# Side-chain swaps in a nanobody against the YugO RCK domain

The starting design was a 122-residue nanobody modelled against the RCK N-terminal domain of YugO, a putative potassium channel protein from Bacillus subtilis.

Target: RDHIILIGWNEKTNRLLKDLQLAAPSKTVVLIDESLTEGPLIENVHFIRGHAADDGTLKRANITEAESVMITADQYKSETDADMLSVLTLLSVKGLNPLAYCIVEILTDRFVTNAERAGANQIIG

Starting design: DVQLVESGGGLVQPGGSLRLSCAASGRLLSTYDIGWFRQAPGKEREFIGAISWLYDSAYYALSEKGRFTISRDNSKNTLYLQMNSLRPEDTAVYYCAALFPLLPPDGSVHYWGQGTLVTVSS

In silico complex, binder last:
Amino acid sequence: RDHIILIGWNEKTNRLLKDLQLAAPSKTVVLIDESLTEGPLIENVHFIRGHAADDGTLKRANITEAESVMITADQYKSETDADMLSVLTLLSVKGLNPLAYCIVEILTDRFVTNAERAGANQIIG
Amino acid sequence: DVQLVESGGGLVQPGGSLRLSCAASGRLLSTYDIGWFRQAPGKEREFIGAISWLYDSAYYALSEKGRFTISRDNSKNTLYLQMNSLRPEDTAVYYCAALFPLLPPDGSVHYWGQGTLVTVSS
């Protein structure tokens, strides 16, 4: 129940999952990705296919009990469009769980302030 | 295991600058973010900032911007905390820490250094 939600399947989240298996193998992770059809077959990693800004997807990931949420940038969009989507997703997450610790990848300086105002606890990128 | 050794603490005048160093070593070091906390007398330990292992970039507590800069010398596995415009209220023991990157910093520290004292006083 005190699980981590990772949003986006990409090289960075793949590396994070490998590191998690080494450092904290019992930690439960829910991976959300819109286009991936099947999740990785990793113990304690659960996959949900869906759009992360959708309340239904977040509720299926048990957002209200999540300890932290990491939002990674959509690698198939321009940097500006990826950042806009990331901020929208952050707003959805914070709307459903204001206490969740949210880590947001932001690619352009332009959107750093928007992510802060939307409630990001940590901004990376 | 990870070993962290701080250095560079001391007495400095208000308005001055100081650079702290943290030598990091050990197995699995690459699985942690390395960062800085401080604890002033009579207060709880507070997060300052860290270097993300995955993004190789610094991030800071939202309340801590402008005066402190975190950097790393990858060839020596050394983390730095550059502190500028120091004030008496910055007097504290400064700790280097190895923390798990996907969790809130206050609850994610797996290894602590022994700390280095910084005193800001005339």

Numbering runs sequentially along each chain, without an antibody scheme. In the binder's CDR3, Leu102 sat among the target's hydrophobic Ile4, Leu6, Leu16 and Met70, where helix meets sheet. In CDR2, Leu54 lay against that helix, while Tyr55 reached target Lys12, Met70, Glu105 and Ile124. All structures and binding changes here came from a model's predictions, not from measurements.

## Leu103Glu

Leu103Glu, in CDR3, left predicted binding about the same. Leucine had touched target Ile4 and Glu67. Glutamate lost Ile4 and formed a salt bridge with target Lys27, but sat near the like-charged Glu67, so gain and cost may have cancelled.

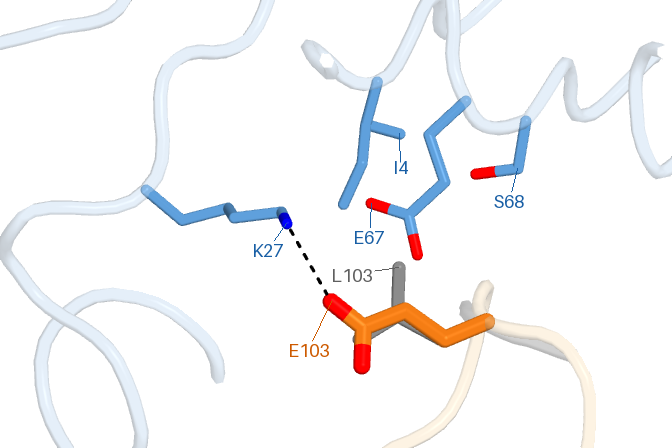
Leu103Glu, with the old side chain in gray, the new in orange, and target Ile4, Lys27, Glu67 and Ser68 in blue. Throughout, dashed lines are the polar contacts of just the one model drawn; the description keeps to bonds found in a majority of the models.

## Pro104Asp

The CDR3 mutant Pro104Asp came out level with the start in the prediction. Both side chains rested against target Tyr101, suggesting that this contact did not require the proline ring.

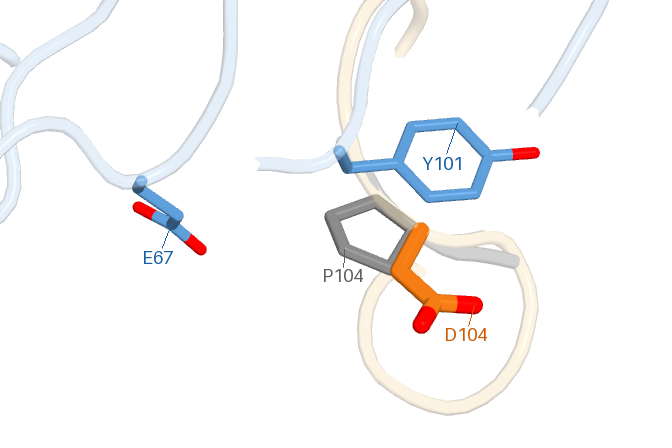
Pro104Asp beside target Glu67 and Tyr101.

## Thr31Tyr

Thr31Tyr, in CDR1, was computed to be neutral. Tyrosine kept threonine's contact with target Asp19 and extended to Leu22, but covering more of this helix apparently added little.

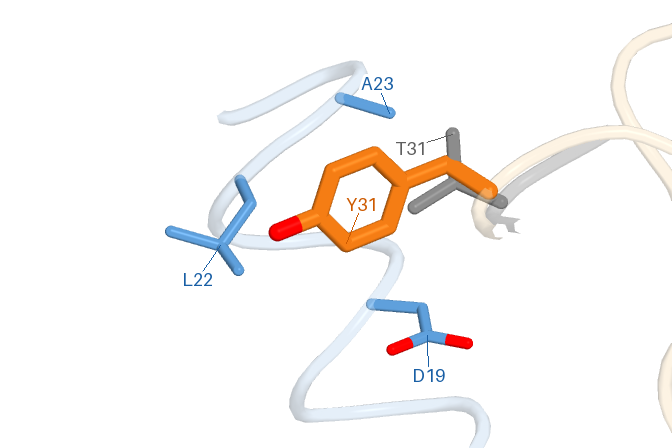
Thr31Tyr with target Asp19, Leu22 and Ala23.

## Thr31Lys and Leu102Pro

Together, Thr31Lys and Leu102Pro were expected to hurt slightly. Lys31 gained a salt bridge to target Asp19 and a contact with Leu22. Pro102 preserved the backbone hydrogen bond to target Ser68 but no longer reached Leu6. Shallower filling of the hydrophobic pocket may have outweighed the new charge pair, although neither swap was tested alone.

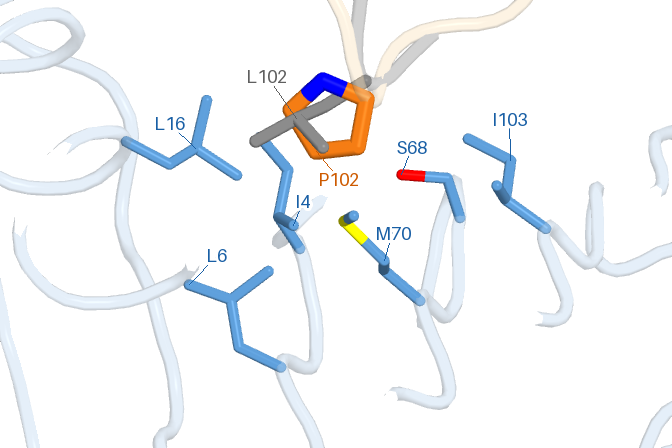
Leu102Pro among target Ile4, Leu6, Leu16, Ser68 and Met70.

## Trp53His and Leu54Gln

With Trp53His and Leu54Gln in CDR2, the modelled interface deteriorated. Trp53 had only grazed target Arg15, whereas histidine hydrogen-bonded to Asp19. Gln54 bonded to the backbone of target Lys12 but gave up leucine's contact with Arg15. Burying polar groups means stripping away their water, a cost these bonds may not have repaid. The effects of the two swaps could not be separated.

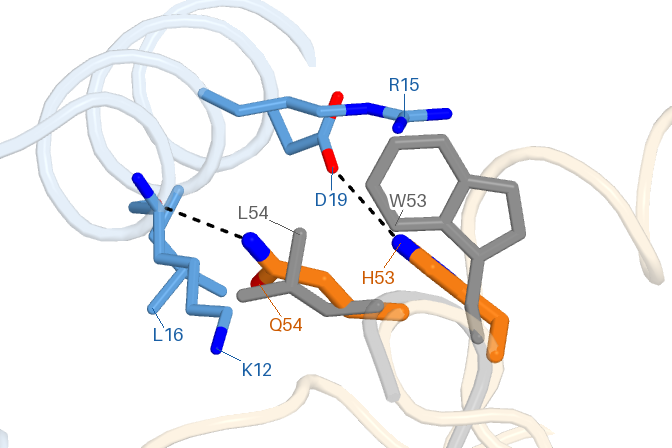
Trp53His and Leu54Gln with target Lys12, Arg15, Leu16 and Asp19.

## Trp53Tyr and Tyr55Lys

The mutant carrying Trp53Tyr and Tyr55Lys was predicted to bind far more weakly. The model could not place it reliably, so no new contacts could be read. Replacing the well-surrounded Tyr55 ring with a positive charge near target Lys12 was a plausible cause, but Trp53Tyr could also have contributed.

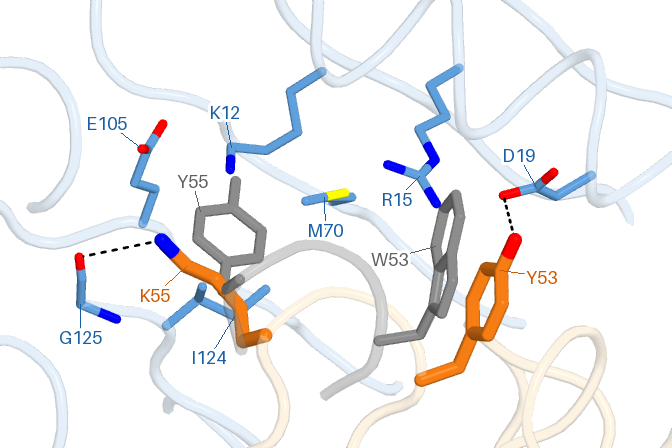
Trp53Tyr and Tyr55Lys with target Lys12, Arg15, Met70, Glu105 and Ile124.

## Leu54Val

Leu54Val was predicted to bind more tightly and replaced the start as the running best. Valine touched the same target residues as leucine: Lys12, Arg15 and Leu16. Nothing was gained elsewhere, so the contacts did not explain the result. A compact nonpolar side chain may simply have fitted the helix more comfortably.

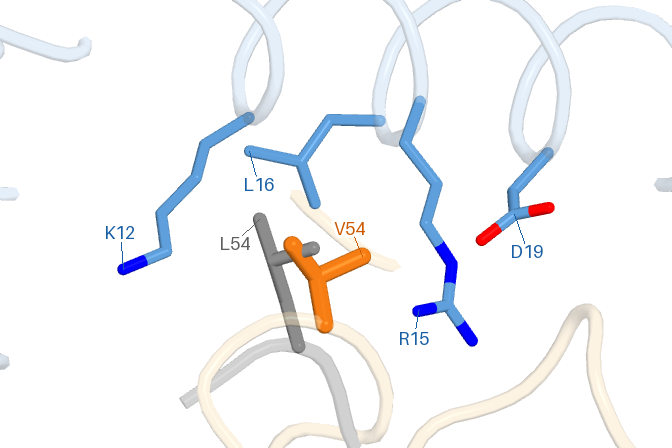
Leu54Val against target Lys12, Arg15 and Leu16.

## Gly107Lys

Adding Gly107Lys to the Val54 design made no appreciable difference to the prediction, and the running best stayed unchanged. This CDR3 glycine had made no lasting target contact, while lysine formed a salt bridge with target Glu67. Charge pairs exposed to water often yield little net benefit, which may have applied here.

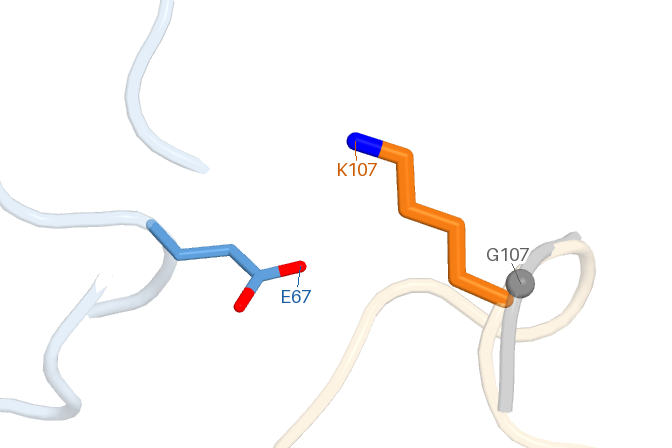
Gly107Lys near target Glu67.

## Trp53Ser and Gly107Lys

Trp53Ser combined with Gly107Lys came out slightly ahead in the prediction, and both joined Val54 in the running best. Ser53 only brushed target Arg15 and Asp19, Lys107 now hardly met target Glu67, and binder Leu102 regained a contact with target Leu6. Since Gly107Lys alone had been neutral, the comparison pointed to Trp53Ser, at least in this pairing. Removing a bulky, little-used ring perhaps let CDR2 settle.

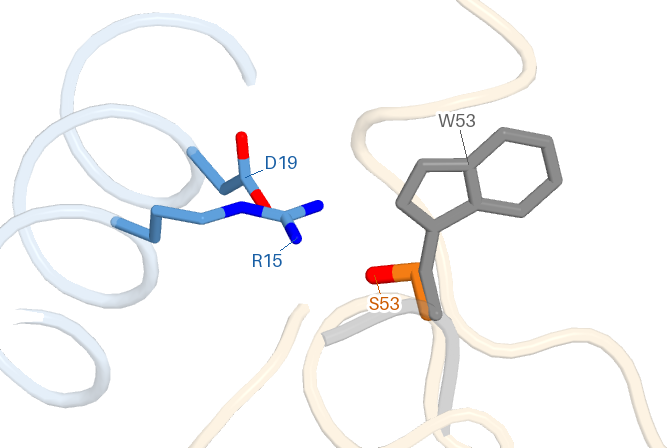
Trp53Ser beside target Arg15 and Asp19.

## Leu102Phe

Leu102Phe was computed to be unfavorable against the new running best. Phenylalanine kept the backbone bond to target Ser68 and the contacts with Leu16 and Met70, but traded Ile4 and Leu6 for Ile103. The rigid ring probably could not enter the recess that leucine occupied.

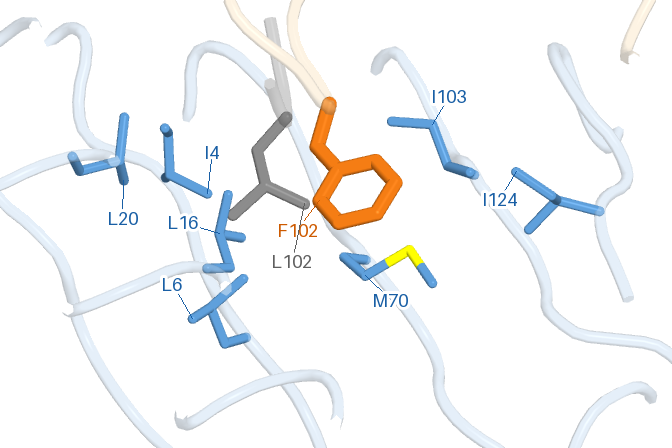
Leu102Phe among target Ile4, Leu6, Leu16, Met70 and Ile103.

## Pro101Ile

With Pro101Ile in CDR3, the modelled interface improved, and this mutant became the running best. Proline had leaned on the target helix at Asp19 and Leu20. Isoleucine instead reached Met70, Ile103 and Ile124 on the target's strands, a nonpolar patch that likely suited its branched hydrocarbon. Binder Tyr60 also gained a backbone hydrogen bond to target Gln122.

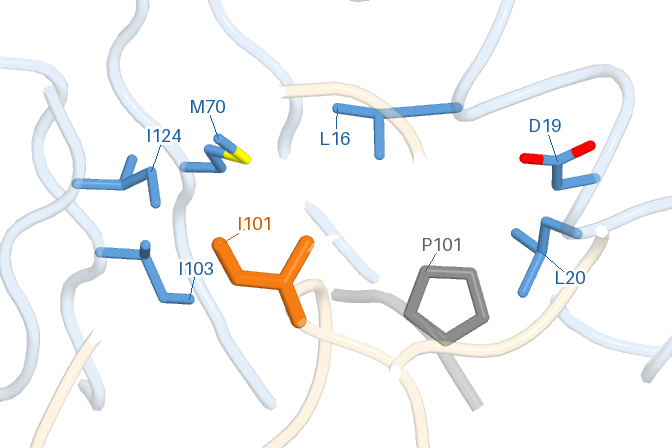
Pro101Ile with target Asp19, Leu20, Met70, Ile103 and Ile124.

## Ser53Trp and Tyr59Phe

The CDR2 pair Ser53Trp and Tyr59Phe came out behind in the prediction. In the running best, Ser53 made a backbone hydrogen bond to target Arg15, but tryptophan found no stable partner. Phe59 retained tyrosine's contacts with target Gln122 and Ile124. This fitted a preference for a small residue at binder position 53, though a cost from losing the tyrosine hydroxyl could not be excluded.

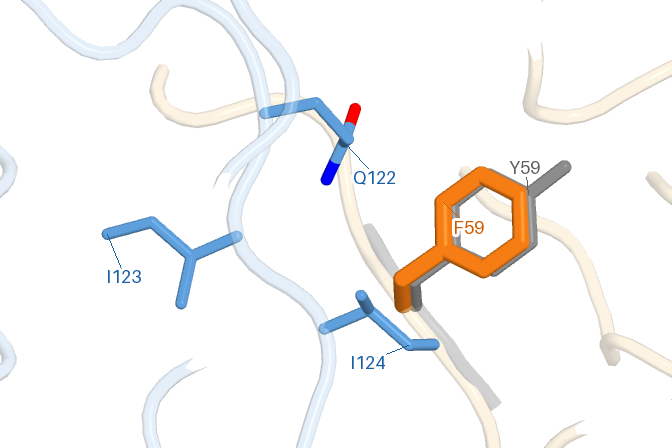
Tyr59Phe alongside target Gln122, Ile123 and Ile124.

## Tyr55Phe and Ala58Pro

Tyr55Phe and Ala58Pro, both in CDR2, were together expected neither to help nor to hurt, and were not kept. Phe55 lost the hydrogen bond to target Glu105 but held the ring's contacts and added Leu16. Pro58, like alanine, only skimmed target Ile124. The ring at position 55 therefore seemed to matter more than its hydroxyl.

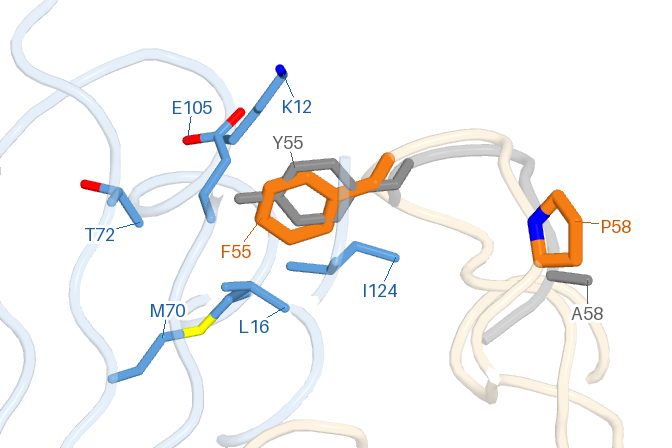
Tyr55Phe and Ala58Pro with target Lys12, Leu16, Met70, Glu105 and Ile124.

## Thr31Arg

Thr31Arg was computed to be probably unfavorable, and threonine stayed. Threonine had touched target Asp19 and Leu22, while arginine kept only Leu22 and formed no salt bridge with the aspartate. Binder Ile101 also lost target Met70, so the long side chain may have disturbed the fit beyond CDR1.

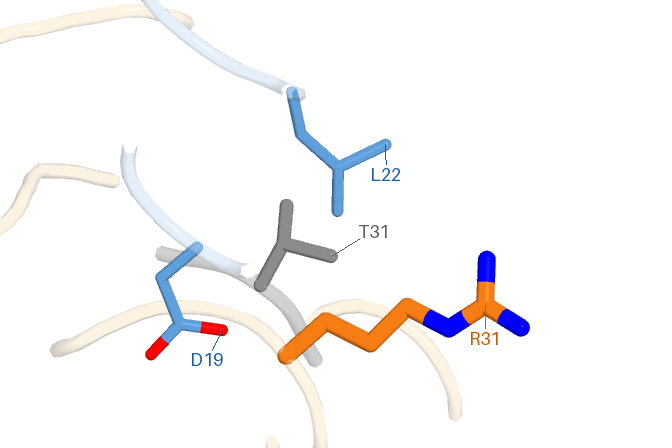
Thr31Arg near target Asp19 and Leu22.

## Ile101His

Ile101His was predicted to bind more weakly. Histidine touched only target Leu16, giving up Met70, Ile103 and Ile124. Like proline before it, this more polar ring missed the strand patch, supporting the inference that isoleucine's advantage lay in covering it.

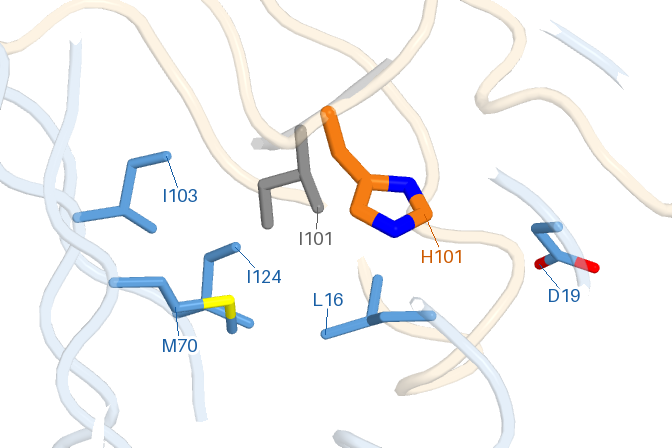
Ile101His with target Leu16, Met70, Ile103 and Ile124.

## The final design

The best variant of the series carried Trp53Ser, Leu54Val, Pro101Ile and Gly107Lys. It came out far ahead of the start in the prediction, with a confidently modelled interface.

Final design: DVQLVESGGGLVQPGGSLRLSCAASGRLLSTYDIGWFRQAPGKEREFIGAISSVYDSAYYALSEKGRFTISRDNSKNTLYLQMNSLRPEDTAVYYCAALFILLPPDKSVHYWGQGTLVTVSS

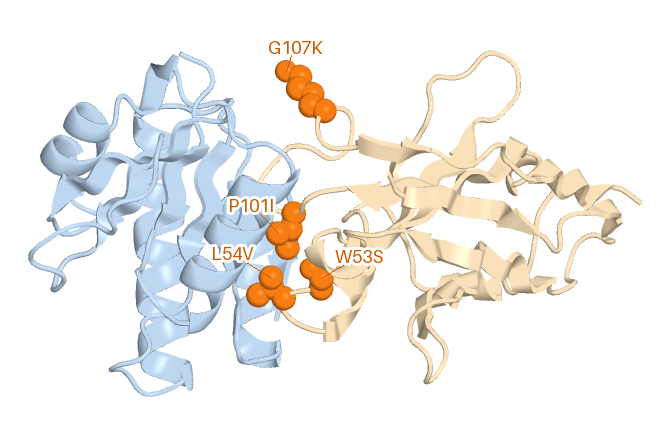
The final complex, with the target in pale blue, the binder in pale orange and the side chains that differ from the start as orange spheres.

## What this target wants from a binder

The predictions favored well-fitted hydrophobic side chains between the target's helix and strands. In the binder's CDR3, that meant isoleucine at 101 to cover target Met70, Ile103 and Ile124, and leucine at 102 to reach target Ile4 and Leu16 while its backbone bonded to Ser68. In CDR2, they favored a compact valine at 54 and, on less direct evidence from paired swaps, a small residue at 53 and an aromatic ring at 55.

Binder positions 103, 104 and 107 tolerated the charges tried, but new salt bridges brought no clear predicted gain on their own. The predictions argued against phenylalanine at 102, histidine at 101 and probably arginine at 31. Proline at 102, glutamine at 54 and especially lysine at 55 also looked best avoided, although each was tested only alongside another swap.